User: The target is Repetin, from Actinomycetes, possibly just one domain of it. The binder is a nanobody.

Target: MNALITLAATATLLTGISAVPGAAASPDAGGAKPTRSASVTGSAQIRYHPVPDDDIRFHFDVHAAPFTRPIPEAPSGLPTDARGTVRFSHVVEGTAYHAEAEVDCLLTGGPVATLTAIVTSTSHGHLPHGARLGFSVLDGNRDRMGFSWGLVDGRELRPCLAPAPFAETVRGDFTVRHVDVPLPD

Starting nanobody: EVQVVESGGGLVQPGGSLRLSCAASGFTSDVLDGVMGWYRQAPGNQHERVAIIFDTGFASYPDSVKGRFTISRDNAKNTGYLQMNSLKSEDTAVYYCATFVASLYDGDQDYWGQGTQVTVSS

The predicted pose of the binder on its target:
């Protein structure tokens, strides 16, 4: 029954429908407590002073996911493991150059975050697939961010390394949520 | 300390060509990447950007030089180049190289060379 029904449940109507509110917020999953995770979210346009008139935009949807990416050296994963995406664009001479990257690392501290993401797609082949890029965010009255344009010295950037947040936002907003990493059992 | 040194300027006839070089050195391990640009200033004028190139090889030019000037870089040598073709008298200026780097400690940092004179004259 996909959908429907709506019938909605109309019948439910009698109890305020829905009543059943079951809607009631009672925990139904065996009592497990939700755990909030650190995150960086939002979209903004930034000013980059070597090209101050260029339209440069970033979108973050980044969430800590501690101990979720096993590697041989850390079979249980790392406390800095993260998931999500970074999308960004740069308009040059009327053409919008887009890229998307998958997050692999997040660190937060108060209003500050650093993260890295691996390039997974580009609109024009203008960044190598698999390149790791670094980003930082300062969530203040006027947000700031730092970003790397590419690889340093041809070597892959290490996870969670990023420049300090050097660029101001000119419109839009970023939100940094800091949550301490839970200890494993 | 980071140093930026231009070379390759000189006197050339209209329609001629020059290749400028920009050697950058002294970067520390906290530098992640950089952007390089060429700027020029003729007497009585403000600085004009004539080319910029990102680590990805992505380049941009104003209309005044598009099609005549080409920026390139050799990241292994931290050296950039400006090939200037079909030179005109209005290209006469001091040309400056600048690097705009991203670093772990200071965010972005700008380094400018001392300039090299290009004179286009009959």
């Amino acid at each position: 029954m996909n959908a429907l029904i709506t019938l909605a449940a109309t019948a439910t109507l009698l109890t305020g429908i829905s009543a059943v509110p079951g809607a009631a917020a009672s925990p139904d999953a065996g009592g497990a407590k939700p755990t909030r995770s650190a995150s960086v979210t939002g979209s903004a346009q930034i000013r980059y002073h070597p090209v101050p008139d260029d339209d440069i935009r970033f979108h973050f949807d980044v969430h800590a996911a501690p101990f979720t990416r096993p590697i041989p050296e850390a079979p249980s994963g790392l406390p800095t493991d993260a998931r999500g995406t970074v999308r960004f664009s740069h308009v040059v001479e009327g053409t919008a150059y887009h890229a998307e990257a998958e997050v692999d690392c997040l660190l937060t501290g108060g209003p500050v975050a650093t993260l890295t993401a691996i390039v997974t797609s580009t609109s024009h082949g203008h960044l190598p697939h698999g390149a790791r890029l670094g980003f930082s965010v300062l969530d203040g009255n006027r947000d700031r961010m730092g970003f790397s344009w590419g690889l340093v010295d041809g070597r892959e950037l290490r996870p969670c390394l990023a420049p300090a947040p050097f660029a101001e936002t000119v419109r839009g907003d970023f939100t940094v949520r800091h949550v301490d990493v839970p200890l494993p059992d | 300390e980071v140093q930026v040194v231009e070379s390759g300027g000189g006197l050339v006839q209209p329609g001629g060509s020059l290749r400028l070089s920009c050697a950058a050195s002294g970067f520390t391990s906290d530098v992640l990447d950089g952007v390089m640009g060429w700027y020029r200033q003729a007497p009585g004028n403000q600085h004009e950007r004539v080319a910029i190139i990102f680590d990805t090889g992505f380049a941009s030019y104003p209309d005044s030089v598009k099609g005549r000037f080409t920026i390139s870089r050799d990241n292994a040598k931290n050296t950039g180049y400006l090939q200037m073709n079909s030179l005109k008298s209005e290209d006469t200026a001091v040309y400056y190289c600048a690097t705009f780097v991203a670093s772990l400690y200071d965010g972005d940092q700008d380094y400018w060379g001392q300039g090299t004179q290009v004179t286009v004259s009959s």

Where is the site?

Expert: Mostly on loops, around target residues Tyr48 to Val51, His90 to Tyr97, Val152, and Leu161 to Phe166. Numbering is sequential along each chain, not an antibody scheme. All structures and outcomes here are computed, not measured, and real binding may differ.

User: Binder Phe100 rests on target Pro50, and Gly107 grazes Ala164 and Phe166. Would F100Y+G107P, in CDR3, give a firmer hold?

Expert: No, a weaker one is predicted. Tyr100 adds target His49 and Pro107 presses on Ala164 and Phe166, but binder Ser103 and Asp108 lose hydrogen bonds. Either substitution might distort the loop.

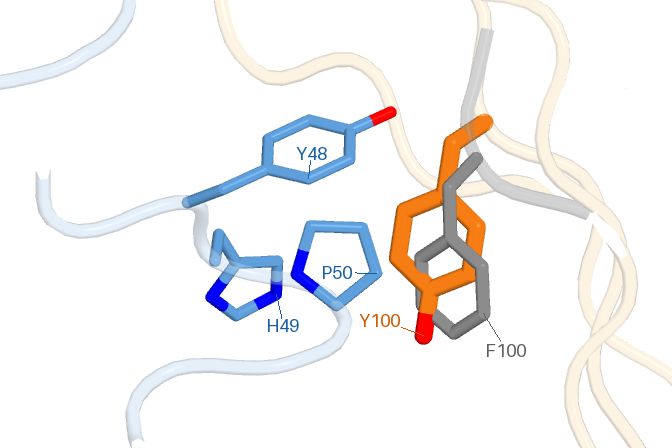
F100Y beside target His49 and Pro50, with the old side chain gray, the new orange and target residues blue. Throughout, dashed lines are the polar contacts of just the one model drawn; some don't hold up in repeat predictions, and the text doesn't count them.

User: Binder Asp55, in CDR2, has no steady contact. Would D55T raise or lower binding?

Expert: Neither; predicted binding is about unchanged, so the start remains the current lead. Thr55 only brushes target Trp149, probably too lightly to matter.

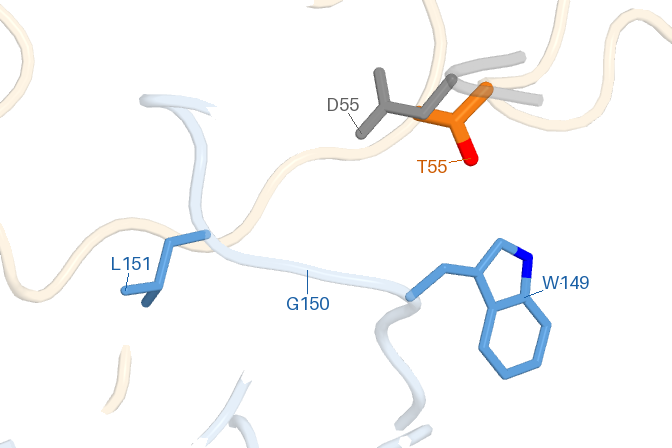
D55T near target Trp149.

User: Binder Phe54, in CDR2, lies against target His90. Does F54E reduce affinity?

Expert: Yes, in the prediction. Glu54 hydrogen-bonds to His90 and the binder shifts. That bond apparently cannot replace the ring's packing.

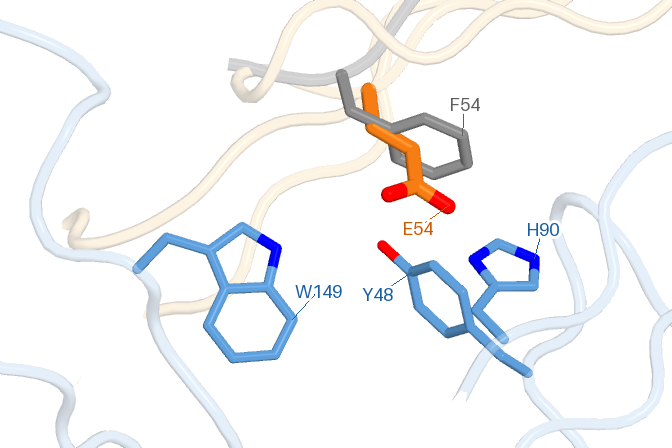
F54E near target His90.

User: Binder Ile52 contacts target Pro50 and Val51, Ser60 skims Val92 and Glu93, and Asp106 has no steady partner. Would I52Q+S60Y+D106K hold more firmly?

Expert: No, it is expected to hold far less firmly, with no reliable placement. Losing Ile52's nonpolar contact may contribute, but the three effects cannot be separated.

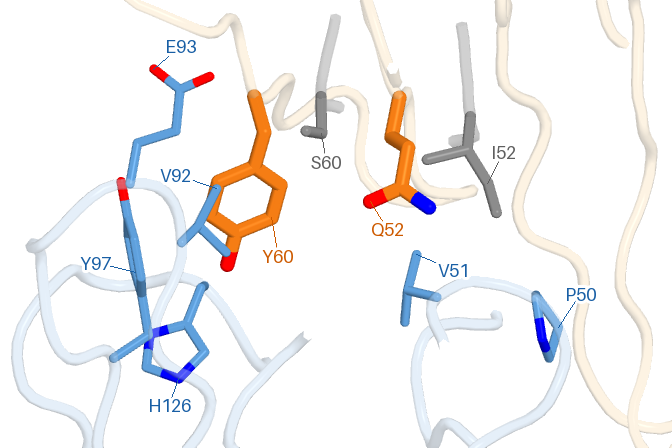
I52Q+S60Y near target Pro50, Val51 and Glu93.

User: Binder Leu32, in CDR1, sits on target Ala162 and Pro163. Would L32S raise or lower binding?

Expert: Raise it, by prediction, making this candidate the current lead. Ser32 hydrogen-bonds to target Ser148, while binder Phe54 and Leu104 gain packing. Together these may outweigh a backbone bond lost at binder Ser103.

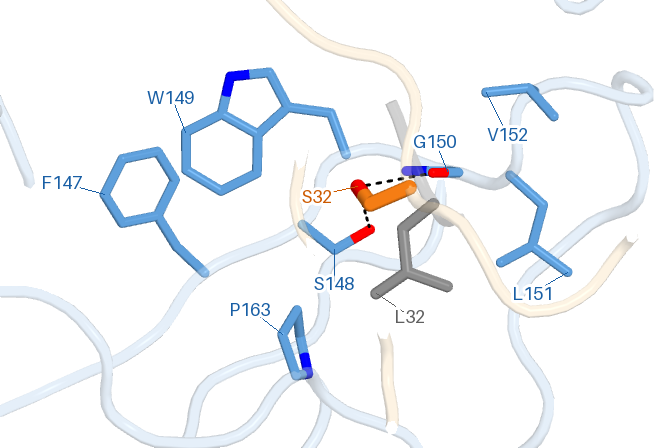
L32S near target Ser148 and Pro163, with the old binder laid onto the new pose.

User: Does S32D, replacing that partner of target Ser148, reduce affinity?

Expert: Yes, modelled affinity falls. Asp32 bonds to target Asn2 instead, the binder moves, and CDR1 loses backbone bonds to target Gly150 and Val152. A charge seems to fit poorly beside this loop.

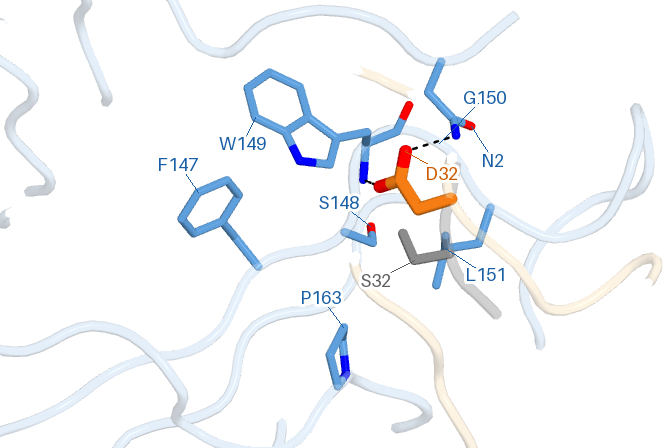
S32D near target Asn2 and Ser148.

User: Binder Phe100 now touches target His49 and Pro50. Would F100L tighten the hold?

Expert: No, the predicted hold is far weaker, and no trustworthy pose emerges. The ring may help seat CDR3 in this particular sequence, though there are no contacts to confirm it.

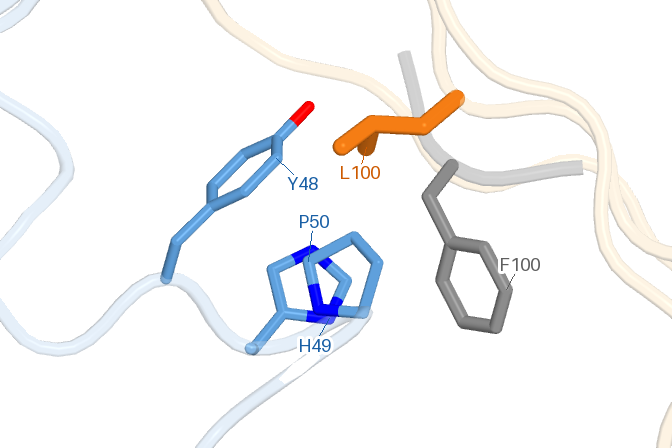
F100L near target His49 and Pro50.

User: Binder Gly107 lightly touches target Ala164 and Phe166. Which way would G107W move binding?

Expert: Sharply down, as computed. Trp107 lies against target Arg144, Ala164, Pro165 and Phe166, so the contacts don't explain the loss. The loop may need glycine's small size or flexibility.

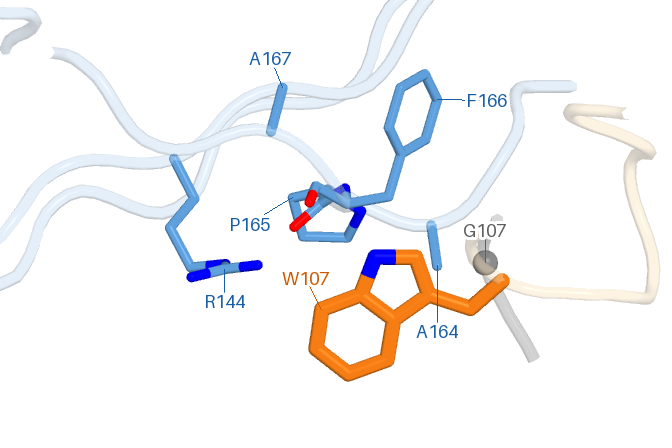
G107W near target Arg144 and Phe166.

User: Binder Asp110, in CDR3, leans on target His49 and hydrogen-bonds to it. Does D110Q reduce affinity?

Expert: Yes, a large drop is predicted, with no dependable pose. Glutamine is longer and neutral, and His49 may prefer a short carboxylate.

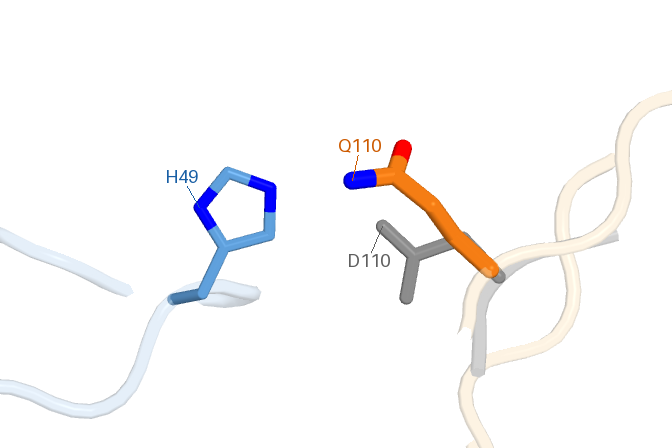
D110Q near target His49.

User: Would D110S, at that same His49 contact, hold more firmly than the current lead?

Expert: No, far less firmly in the model. Ser110 makes no steady contact, and CDR1 loses backbone bonds too. Serine is probably too short to do aspartate's job.

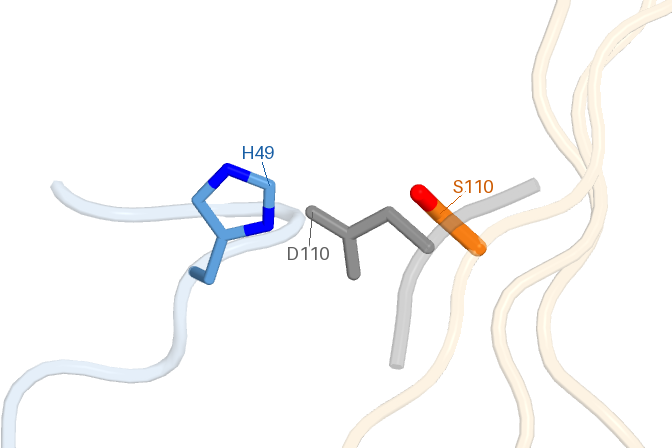
D110S near target His49.

User: Binder Phe58, in CDR2, meets target Tyr97 and His126, while Phe100 meets His49 and Pro50. Would F58L+F100L raise or lower binding?

Expert: Neither; expected binding stays about level, and the current lead stands. Leu58 contacts target Val92 and Tyr97, and Leu100 keeps both partners. Since F100L alone fares badly, Leu58 appears to compensate.

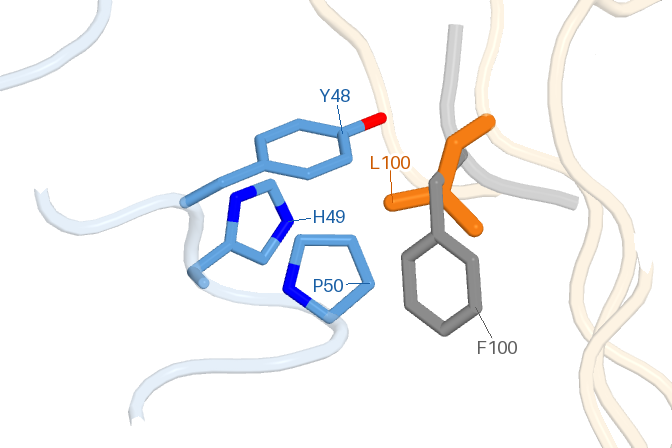
F100L near target Tyr48, His49 and Pro50.

User: Binder Ala102, in CDR3, nestles against target Pro163 and Phe166. Does A102F reduce affinity?

Expert: Yes, predicted affinity falls steeply, and the binder cannot be placed with confidence. There is probably no room for a ring.

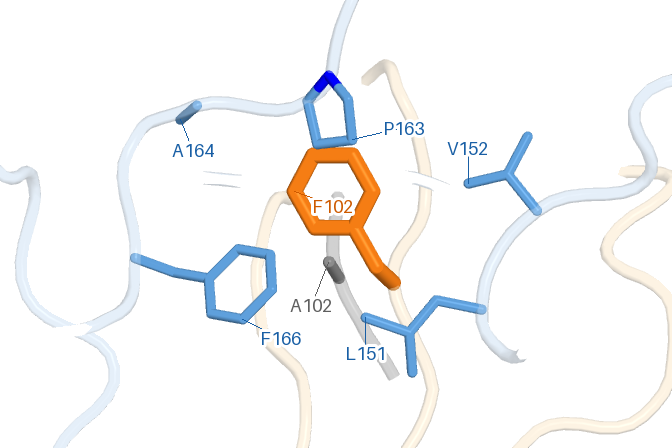
A102F near target Pro163 and Phe166.

User: Binder Tyr61 bonds through its backbone to target Glu93. Would Y61W+A102W, changing that alanine too, give a firmer hold?

Expert: No, a far weaker one is expected, again without a reliable pose. Crowding at 102 would fit, though Trp61's share is unknown.

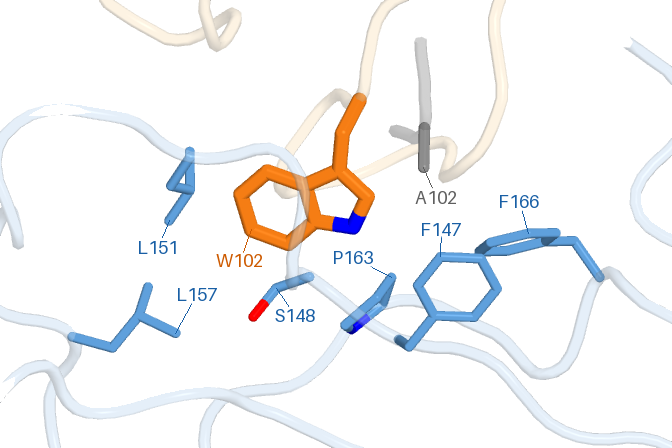
A102W near target Pro163 and Phe166.

User: Binder Asp55 now rests on target Trp149, and Phe58 on Tyr97 and His126. Would D55T+F58I raise or lower binding?

Expert: Raise it, the prediction says, and this becomes the current lead. Ile58 keeps both partners and adds target Val92, while Thr55 just grazes Trp149. A branched side chain may fit better at 58, but neither substitution is tested alone in this background.

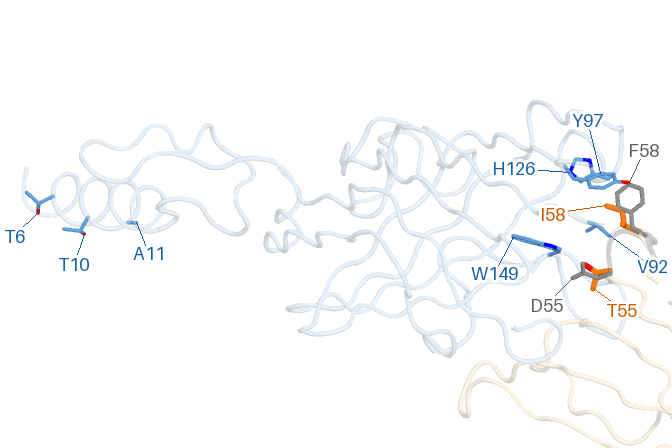
D55T+F58I near target Val92, Tyr97, His126 and Trp149.

User: Binder Ile52 touches target Pro50 and Val51, Phe100 touches His49 and Pro50, and Ser103 skims Pro163 and Ala164. Does I52Y+F100I+S103V reduce affinity?

Expert: Yes, as modelled. Tyr52 trades Pro50 for a hydrogen bond to target Asp54, Ile100 loses His49, and Val103 remains peripheral. Thinner packing around His49 and Pro50 may be the cause.

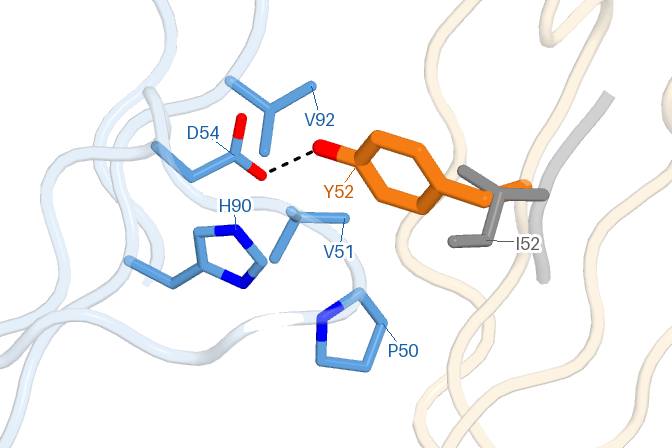
I52Y near target Pro50, Val51 and Asp54.

User: Binder Ile58 contacts target Val92, Tyr97 and His126, while Phe100 and Asp110 share His49. Would I58Y+F100Y+D110E hold more firmly?

Expert: No, less firmly, by prediction. Tyr58 loses Val92. Tyr100 keeps its packing and Glu110 still bonds to His49, but binder Asp108 lets go of that histidine. The larger side chains may disturb both patches.

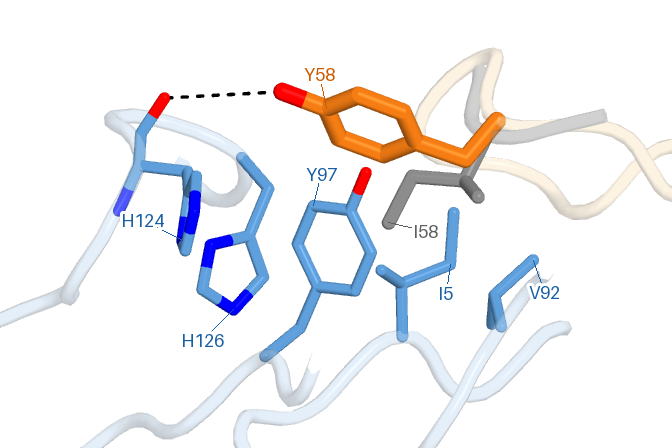
I58Y near target Val92, Tyr97 and His126.

User: Binder Ser32 hydrogen-bonds to target Ser148 and Gly150, Gly34 has no steady contact, and Asp108 bonds to His49 and touches Phe166. Would S32L+G34S+D108L raise or lower binding?

Expert: It is expected to raise it, and this candidate becomes the current lead. In a shifted pose, Leu108 lies against target Tyr48, His49, Pro50 and Phe166. Leu32 contacts target Leu151 and Pro163 and forms a backbone bond with Val152, which Ser34 brushes. Added nonpolar packing may explain the gain, though no single substitution can take the credit.

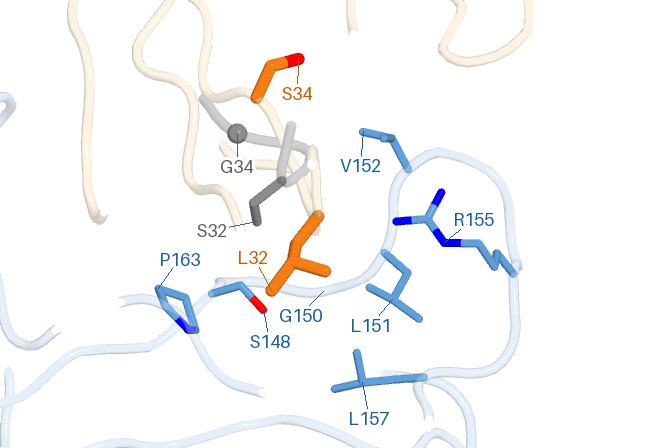
S32L+G34S near target Leu151, Val152 and Pro163.

User: Binder Asp33 touches target Ser148 and bonds to Trp149's backbone, Phe54 meets Val51, His90 and Trp149, and Phe100 meets Pro50. Does D33I+F54I+F100P reduce affinity?

Expert: Yes, computed affinity drops greatly. The binder moves, and Ile33 makes backbone bonds along target Ser148 to Gly150, but Ile54 loses Val51 and Trp149, and Pro100 has no steady partner. Removing both rings and constraining CDR3 plausibly outweighs the new contacts.

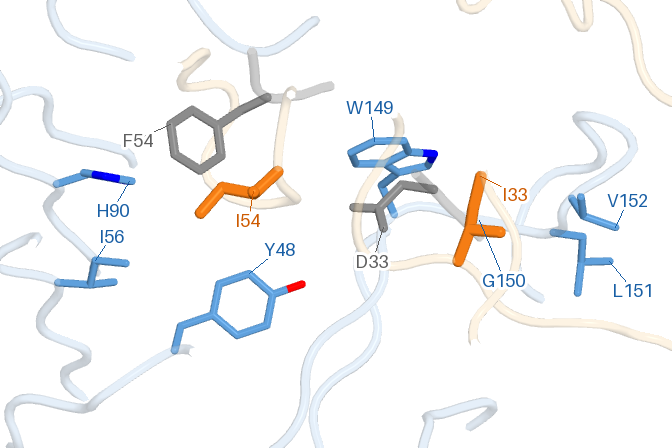
D33I+F54I near target His90, Trp149 and Val152.

User: Which candidate is best overall?

Expert: The one carrying G34S+D55T+F58I+D108L, with Leu32 back as it began. Its predicted binding is far better than the start's, and its interface is modelled with confidence.

Final nanobody: EVQVVESGGGLVQPGGSLRLSCAASGFTSDVLDSVMGWYRQAPGNQHERVAIIFTTGIASYPDSVKGRFTISRDNAKNTGYLQMNSLKSEDTAVYYCATFVASLYDGLQDYWGQGTQVTVSS

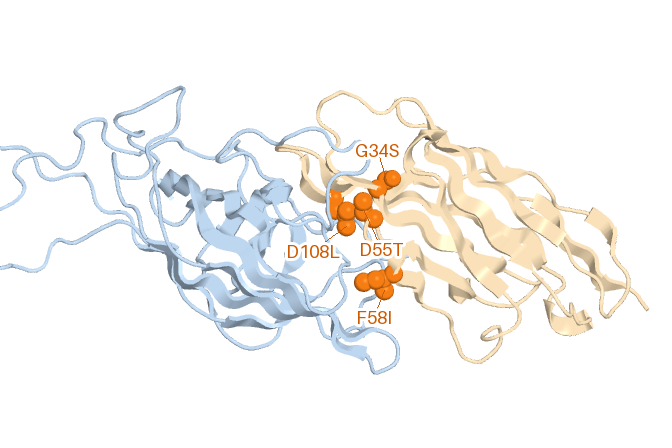
The final complex, with target pale blue, binder pale orange and side chains that differ from the start as orange spheres.

User: What does this target want from a binder?

Expert: Around target His49 and Pro50, the predictions favor a short carboxylate at binder position 110, with nonpolar packing from Ile52, Phe100 and Leu108. Leucine at 100 is tolerated only alongside Leu58.

In CDR2 they favor an aromatic Phe54 against target His90 and an aliphatic residue at 58 reaching target Val92 and Tyr97. Binder Tyr61 and Lys66 hold target Glu93 through a backbone bond and a salt bridge. CDR1 follows target Ser148 to Val152, with serine or leucine at 32 depending on the accompanying substitutions. Ser34, Thr55, Ile58 and Leu108 show gains only in combinations.

The predictions disfavor acidic residues at binder positions 32 and 54, large rings at 102 and 107, and glutamine or serine at 110. Extra contacts alone do not guarantee better predicted binding.